# A minibinder interface with the Psp operon transcriptional activator

Target sequence, from the Psp operon transcriptional activator of Gammaproteobacteria: MLLLPPLRERQQDIPLLAEHFAMKMCQELGYELFAGFSEKCHQSLLSYPWPGNVRELKNVVERAIYQNPDPSNPIEELVFNPFASHAEIKTEAKESDWSLPLDYKEWQQQQDTQMLNQALTEAQHNQKRAAQLLGLSYHQFRGMLRKYKMV

Starting sequence of the 92-residue minibinder: SMYERFMNKEKFKELVRELREEGYSEETVKTAKVIRRTMREIKKKSREIREGDRSSRNYSYLGSLYRTLKRLLQTFVRLVRRHRREVAREAN

This is the structural model for those sequences.
């Protein structure tokens, strides 16, 4: 089993993992609809240090989905530590090392590839416009295309 | 166009009416409404980024909106296809 860095060191992964856990929980509940996270909730995902790492993220997201009364509404808030806030961050080393299967990078590549293709389609295959749709510089966008061998 | 059917207010009302008249589930109608809401949020966030609010968190959120839209479109197509299959089975 490979050790993965703490979530606080790979913040771009947090929204993707959260969406993955949310979609799986929706499927388990028999919901076909997941409306995403609100902007405020998205900011919270990125701001929280995740001392419990991926296990904590999974639990927090699954609880939010289970407690959401209407799946057509985005998740508006997350509850971090439902009993009390913990000021200590010493737990990060205890739970950072084995939360996801080894195919995580492939899953991430699939999501990134789909996003890039959608932006290209929306931009009528104009790469500069597609980059603008994603909020990337042209050079960043081209770098992602090369990384995934799409050019 | 599909984009126009969701974004234009009058055409969207017509889409919802047609879905209900043809017996589509409330989940299908809700999915269409969330698609429209997501497309509107993408337009708003894209404008905010163009106007100078270019933080990495704004780009990350815009990316999440596009991923959400993709999932919603896939769900909508699946629900429509399921309904059409059910209607076809009942006709046979």
């Amino acid at each position: 089993m490979l050790l993965l860095p703490p979530l606080r060191e790979r913040q771009q992964d947090i929204p993707l993992l959260a969406e993955h856990f949310a979609m799986k929980m929706c499927q388990e509940l028999g919901y076909e609809l997941f409306a995403g996270f609100s902007e405020k909730c998205h900011q919270s995902l990125l701001s929280y240090p995740w001392p419990g790492n991926v296990r904590e993220l999974k639990n927090v997201v699954e609880r939010a989905i289970y407690q959401n009364p209407d799946p057509s509404n985005p998740i508006e808030e997350l509850v971090f530590n439902p009993f009390a806030s913990h000021a200590e961050i010493k737990t990060e080393a205890k739970e950072s090392d084995w939360s996801l299967p080894l195919d995580y990078k492939e899953w991430q590549q699939q999501q990134d590839t789909q996003m890039l293709n959608q932006a290209l389609t929306e931009a009528q295959h104009n790469q500069k416009r597609a980059a603008q749709l994603l909020g990337l510089s042209y050079h960043q966008f081209r770098g992602m295309l090369r990384k995934y061998k799409m050019v | 166009s599909m984009y126009e059917r969701f974004m234009n207010k009058e055409k969207f009302k017509e889409l919802v009416r047609e879905l209900r008249e043809e017996g589509y589930s409330e989940e299908t109608v809700k999915t269409a409404k969330v698609i429209r809401r997501t497309m509107r949020e993408i337009k708003k966030k894209s404008r905010e980024i163009r106007e100078g609010d270019r933080s990495s968190r704004n780009y990350s959120y815009l990316g999440s909106l596009y991923r959400t839209l993709k999932r919603l479109l896939q769900t909508f197509v699946r629900l429509v296809r399921r309904h059409r299959r059910e209607v076809a089975r009942e006709a046979n």

Binder helices 3 and 4 initially covered a largely acidic site, comprising the target helix bearing Leu16, Glu19 and Met23, the loop from Glu32 to Ser38, the helix bearing Glu39 and His42, and a loop at Ser72. All structures and binding outcomes were computed, and none was measured. Each step was compared with the working design, the best obtained up to that point.

## Helix 4 and the Glu19 and His42 helices

With R67N, the binder was predicted to hold the target far less firmly. Arg67 of helix 4 had rested against target Leu16 and formed a salt bridge with Glu19. Short, neutral asparagine probably could not fill either role, and no reliable pose emerged.

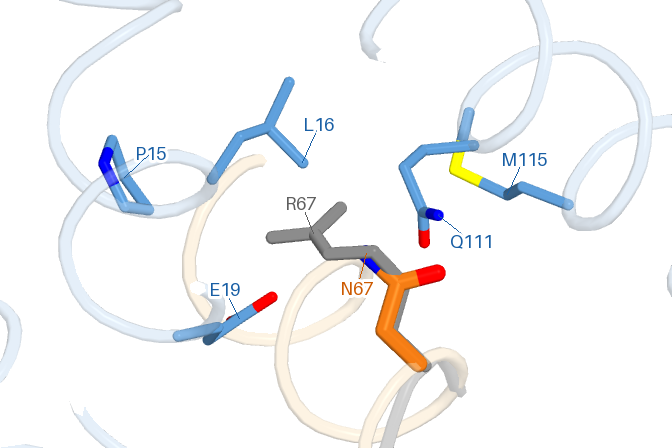
R67N near target Leu16 and Glu19, with the old side chain gray, the new one orange and target residues blue. The close-ups each come from a single predicted structure, whose polar contacts are dashed; some don't hold up in repeat predictions, and the text doesn't count them.

V77A was a heavy loser for predicted binding and left the pose uncertain. Val77 of helix 4 had no consistent target contact, so the interface did not explain the loss. Its bulk may have supported the binder's own fold.

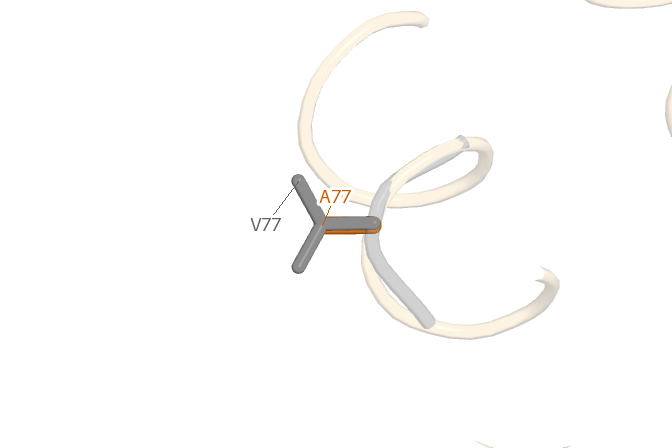
V77A, with no target residue close enough to be drawn.

With Y61L, the binder ranked far below the working design in predicted binding. Tyr61 of helix 4 had packed against target Ser38, Glu39 and His42, its backbone hydrogen-bonding to His42. The variant had no dependable pose, perhaps because leucine could not reproduce tyrosine's flat, polar-tipped shape.

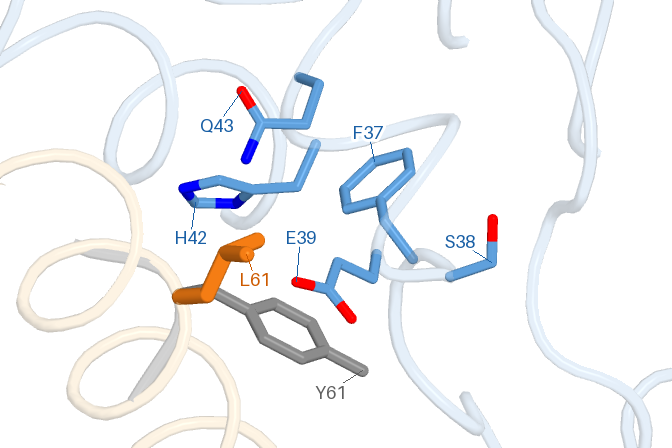
Y61L beside target Ser38, Glu39 and His42.

## The Glu32–Ser38 loop and its surroundings

Predicted affinity improved after T31A, which entered the working design. Thr31 of helix 3 had packed against target Leu33, whereas alanine only grazed it, and the pose shifted. A smaller, helix-favoring residue may have let the binder settle better against the loop.

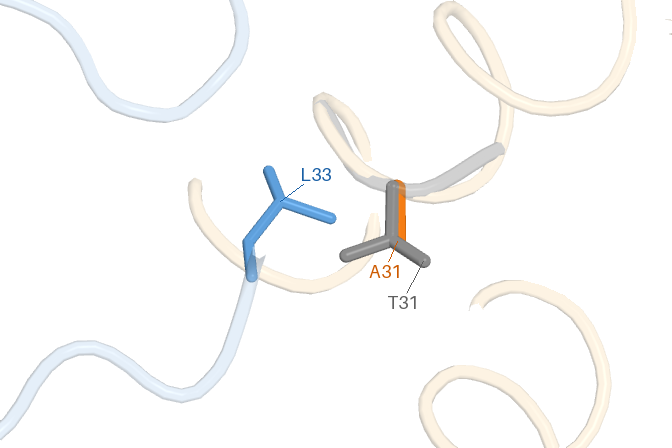
T31A next to target Leu33.

For K30N with Y61N, computed binding was far lower, with no reliable pose. Lys30 of helix 3 had paired with target Asp70 and leaned on Ser72, while Tyr61 had covered Ser38, Glu39 and His42. The asparagines removed a charge and a ring together, so their effects could not be separated.

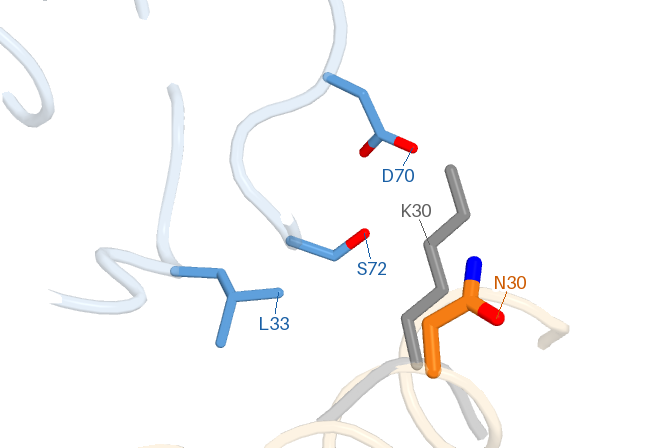
K30N near target Asp70 and Ser72.

With T68I, the modelled binder held the target much less firmly. Thr68 of helix 4 had sat against target Ala35; isoleucine instead met Glu19, Phe34 and Gly36. The pose moved, breaking binder Arg71's salt bridge to Glu19 and binder Glu27's hydrogen bond to the Glu32 backbone. The larger side chain probably crowded this spot.

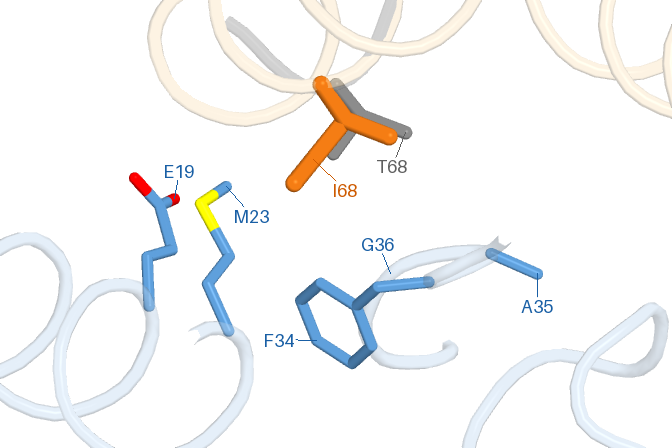
T68I among target Glu19, Phe34, Ala35 and Gly36.

Y61F was a large loser for computed binding. Phenylalanine kept the packing on target Ser38, Glu39 and His42 and the backbone hydrogen bond, although the pose shifted. These contacts did not explain the loss, but the result suggested that tyrosine's hydroxyl mattered as well as its ring.

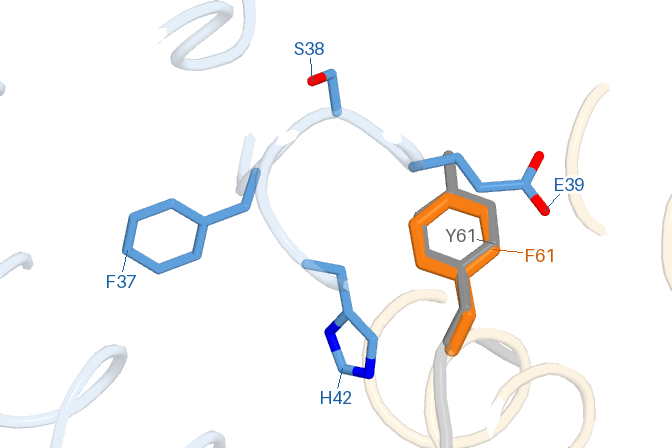
Y61F beside target Ser38, Glu39 and His42.

With R71N and R78A, the binder fell far below the working design in predicted binding. On helix 4, Arg71 had bridged to target Glu19 and lain against Met23 and Phe34, while Arg78 had paired with Glu32. No trustworthy pose remained, and neither replacement could be blamed individually.

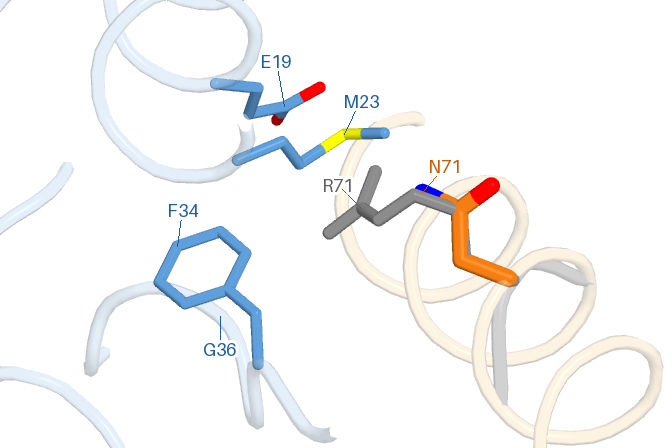
R71N near target Glu19, Met23 and Phe34.

## The Ser72 loop

Predicted affinity diminished sharply after K30Y, and the binder's placement became uncertain. Lysine had offered a positive charge to target Asp70 and a flexible chain to Ser72. A rigid, neutral ring presumably suited this polar loop poorly.

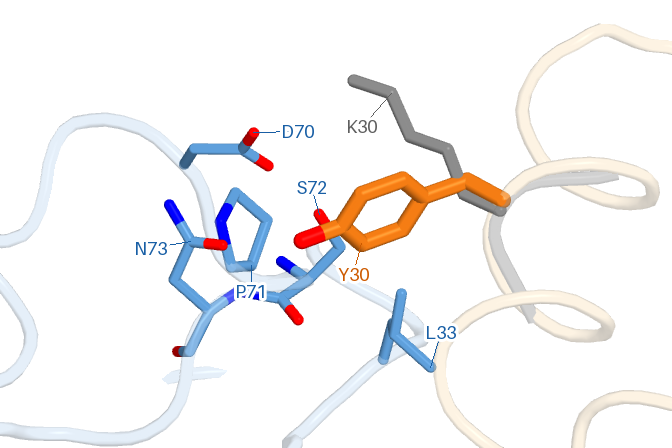
K30Y beside target Asp70 and Ser72.

For K30N with R37V, modelled binding was much lower, without a settled pose. The pair removed the charge facing target Asp70 and the helix 3 arginine that had hydrogen-bonded to the Ser72 backbone, a bond valine's side chain cannot make. Either change could have been responsible.

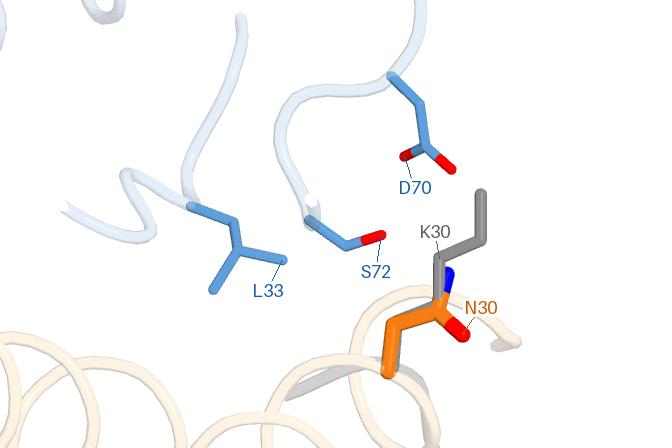
K30N facing target Asp70 and Ser72.

## Around Glu32 and Glu19

With E27K and T75V, the binder was predicted to hold the target about as firmly, and the working design stayed unchanged. Lys27 of helix 3 turned a like-charge approach to target Glu32 into a salt bridge. However, both it and Val75 of helix 4 lacked their predecessors' hydrogen bonds to the Glu32 backbone, while still packing there. Binder Arg57 gained contact with Gln43. Gains and losses may have cancelled.

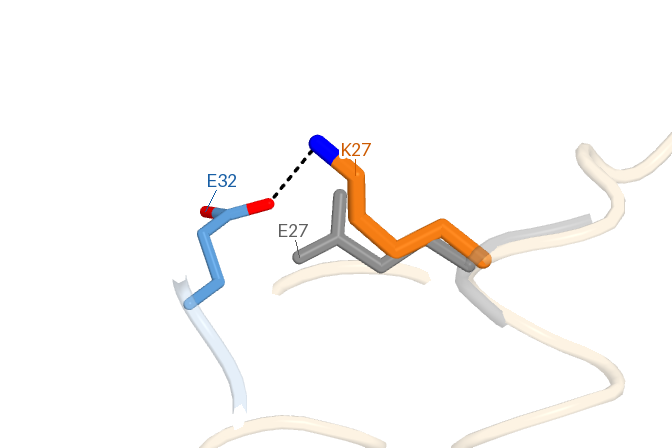
E27K next to target Glu32.

L79H was a substantial loser for predicted binding. Leu79 of helix 4 had only brushed target Glu32, whereas histidine hydrogen-bonded to it. The pose shifted, however, costing binder Glu27 its packing and hydrogen bond at Glu32, and binder Arg71 its salt bridge to Glu19. The new bond apparently did not compensate.

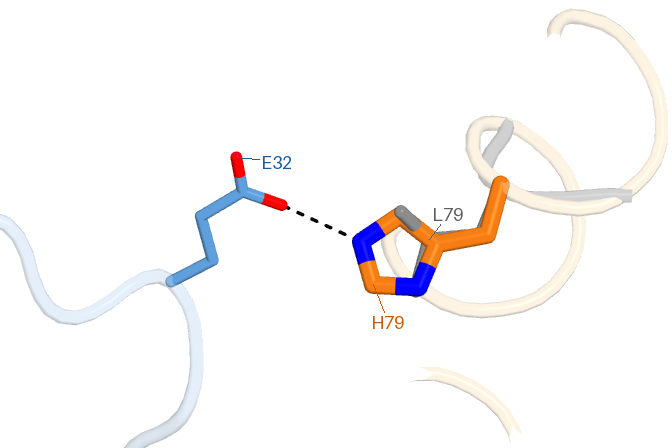
L79H next to target Glu32.

With A31G and S64T, the binder ranked far below the working design in computed binding. Gly31 still skimmed target Leu33, and Thr64 of helix 4 added a light touch on Pro15 to those on Glu19 and His42. In the shifted pose, the binder reached Trp107 and Glu122, but its Thr68 left Ala35 and its Arg71 lost the Glu19 bridge. Glycine's flexibility or threonine's branching could have disturbed the helices.

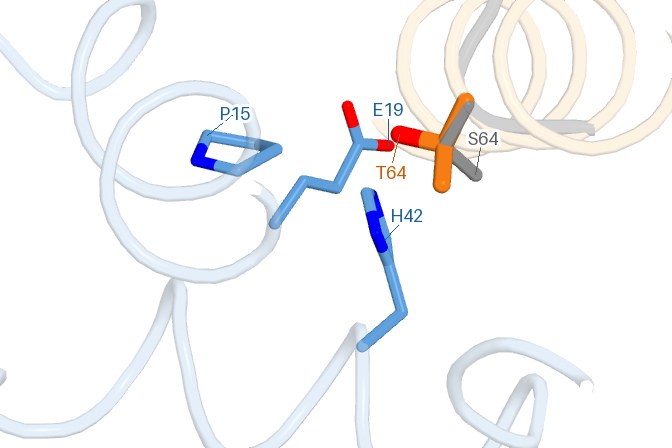
S64T near target Pro15, Glu19 and His42.

## The Met23–Phe34 patch and flanking glutamates

Predicted affinity improved after K44R with R71Y, and both were carried forward. Lys44 of helix 3 had lacked a stable partner, whereas arginine formed a salt bridge with target Glu39. Tyr71 gave up the Glu19 bridge but kept the packing on Met23 and Phe34 and hydrogen-bonded to the Glu32 backbone. Elsewhere, binder Ser64 hydrogen-bonded to Glu19, Arg57 packed on Gln43, and Lys30 lost its bridge to Asp70. Neither replacement was tested alone, so the gain belonged to the pair.

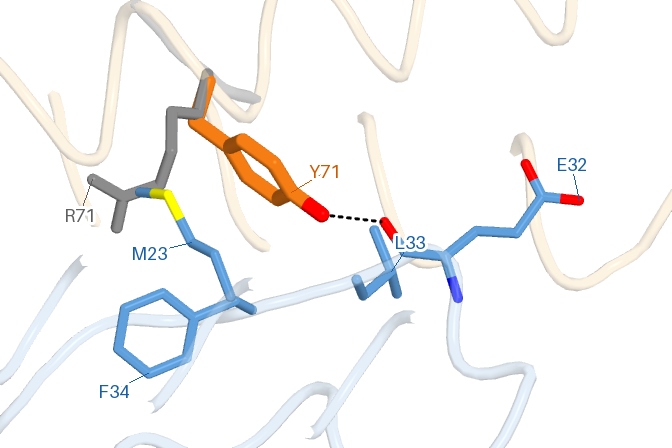
R71Y among target Met23, Glu32, Leu33 and Phe34.

For R67K with L72I, predicted binding was far lower, with no reliable pose. Lysine preserved the charge that had engaged target Glu19, beside Leu16, but lacked arginine's broad hydrogen-bonding head. Isoleucine added branching near the helix 4 backbone, where Leu72 had lightly touched target Leu33 and Phe34. Either subtle change could have mattered.

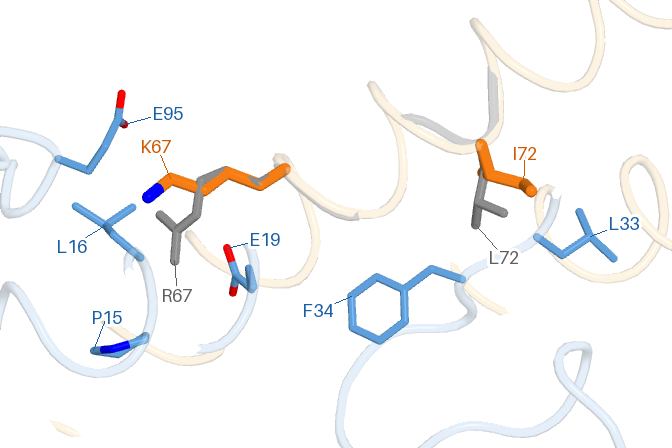
R67K and L72I near target Leu16, Glu19, Leu33 and Phe34.

With K45M, the binder was expected to hold the target much less firmly. Lys45 of helix 3 had formed a salt bridge with target Glu39, which methionine scarcely reached. The pose shifted, and binder Tyr3 and Met39 lost their packing on target Tyr104, as did binder Tyr66 on Trp107. Given methionine's similar length, the missing charge was the likely cause.

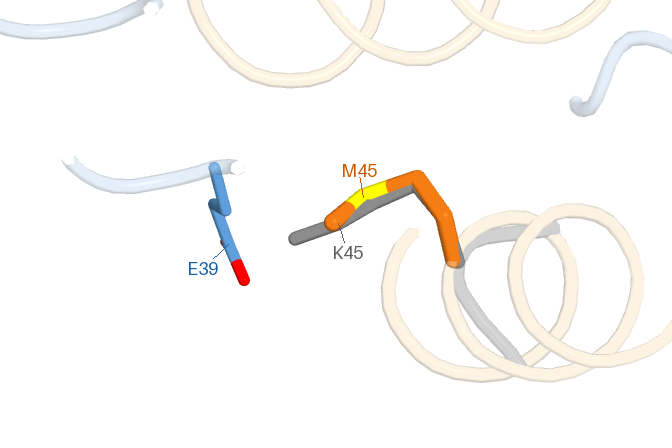
K45M next to target Glu39.

Y71M was a major loser for modelled binding. Methionine kept contact with target Met23 but lost Phe34 and the hydrogen bond to the Glu32 backbone. As the pose moved, binder Tyr3 and Met39 exchanged target Tyr104 for Trp107, which binder Tyr66 left. Like arginine before it, tyrosine had combined a flat group with a polar tip, so hydrophobicity alone appeared insufficient.

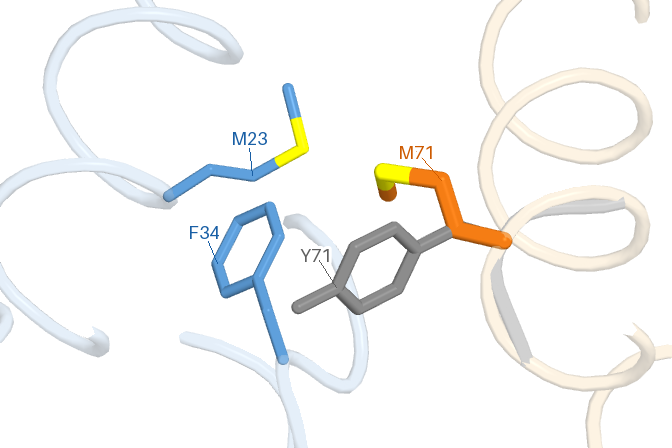
Y71M beside target Met23 and Phe34.

With R82Y, the binder ranked far below the working design in predicted binding and had no dependable pose. Arg82 of helix 4 had formed a salt bridge with target Glu32, which neutral tyrosine could not replace. Charge pairing probably mattered here even with binder Arg78 engaging the same glutamate.

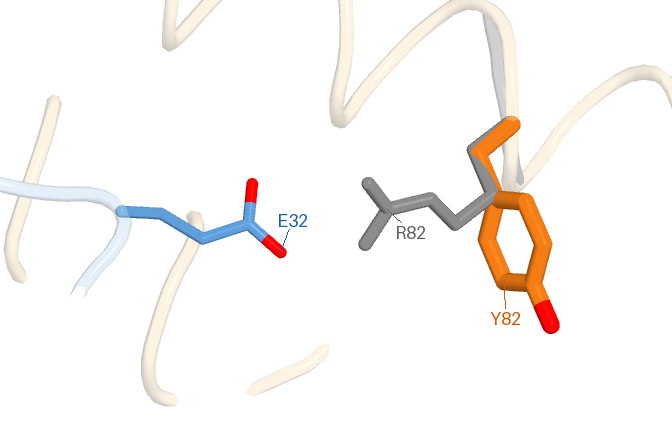
R82Y next to target Glu32.

## The complete interface

The best design carried T31A, K44R and R71Y. It had a confidently modelled interface and far better predicted binding than the start.

Its sequence was: SMYERFMNKEKFKELVRELREEGYSEETVKAAKVIRRTMREIKRKSREIREGDRSSRNYSYLGSLYRTLKYLLQTFVRLVRRHRREVAREAN

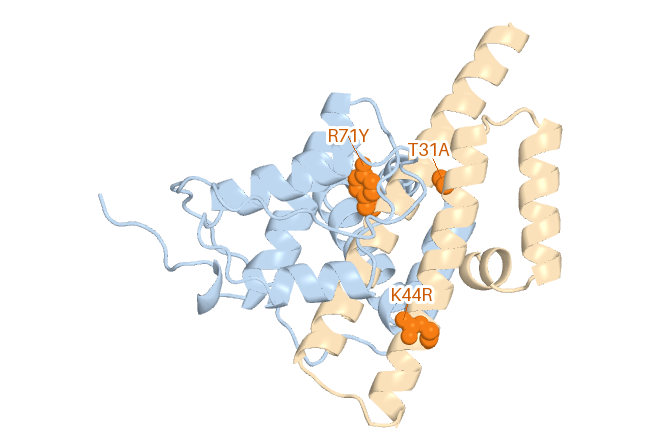
The whole final complex, with the target pale blue, the binder pale orange and side chains that differ from the start as orange spheres.

The predictions favored positive side chains facing the target's glutamates: binder Arg67 at Glu19, Arg44 and Lys45 at Glu39, and Arg78 and Arg82 at Glu32. The evidence was most direct for positions 45, 67 and 82. Binder Lys30 and Arg37 were also best left in place by the Ser72 loop.

Tyrosine was preferred at binder position 61, against target Ser38, Glu39 and His42, and at 71, across Met23 and Phe34. Compact residues suited the intervening loop, with alanine at 31 and threonine at 68. A further patch, whose partners were never varied, placed binder Tyr3, Met39, Ile49, Tyr66, Leu69 and Leu73 against the target surface formed by Leu102, Tyr104 and Trp107.

The predictions argued against neutralizing binder positions 45, 67 or 82, substituting nonpolar residues for Tyr61 or Tyr71, enlarging Thr68, or trimming Val77 despite its lack of steady target contact. They also disfavored gaining a local hydrogen bond, as at position 79, at the expense of the surrounding fit.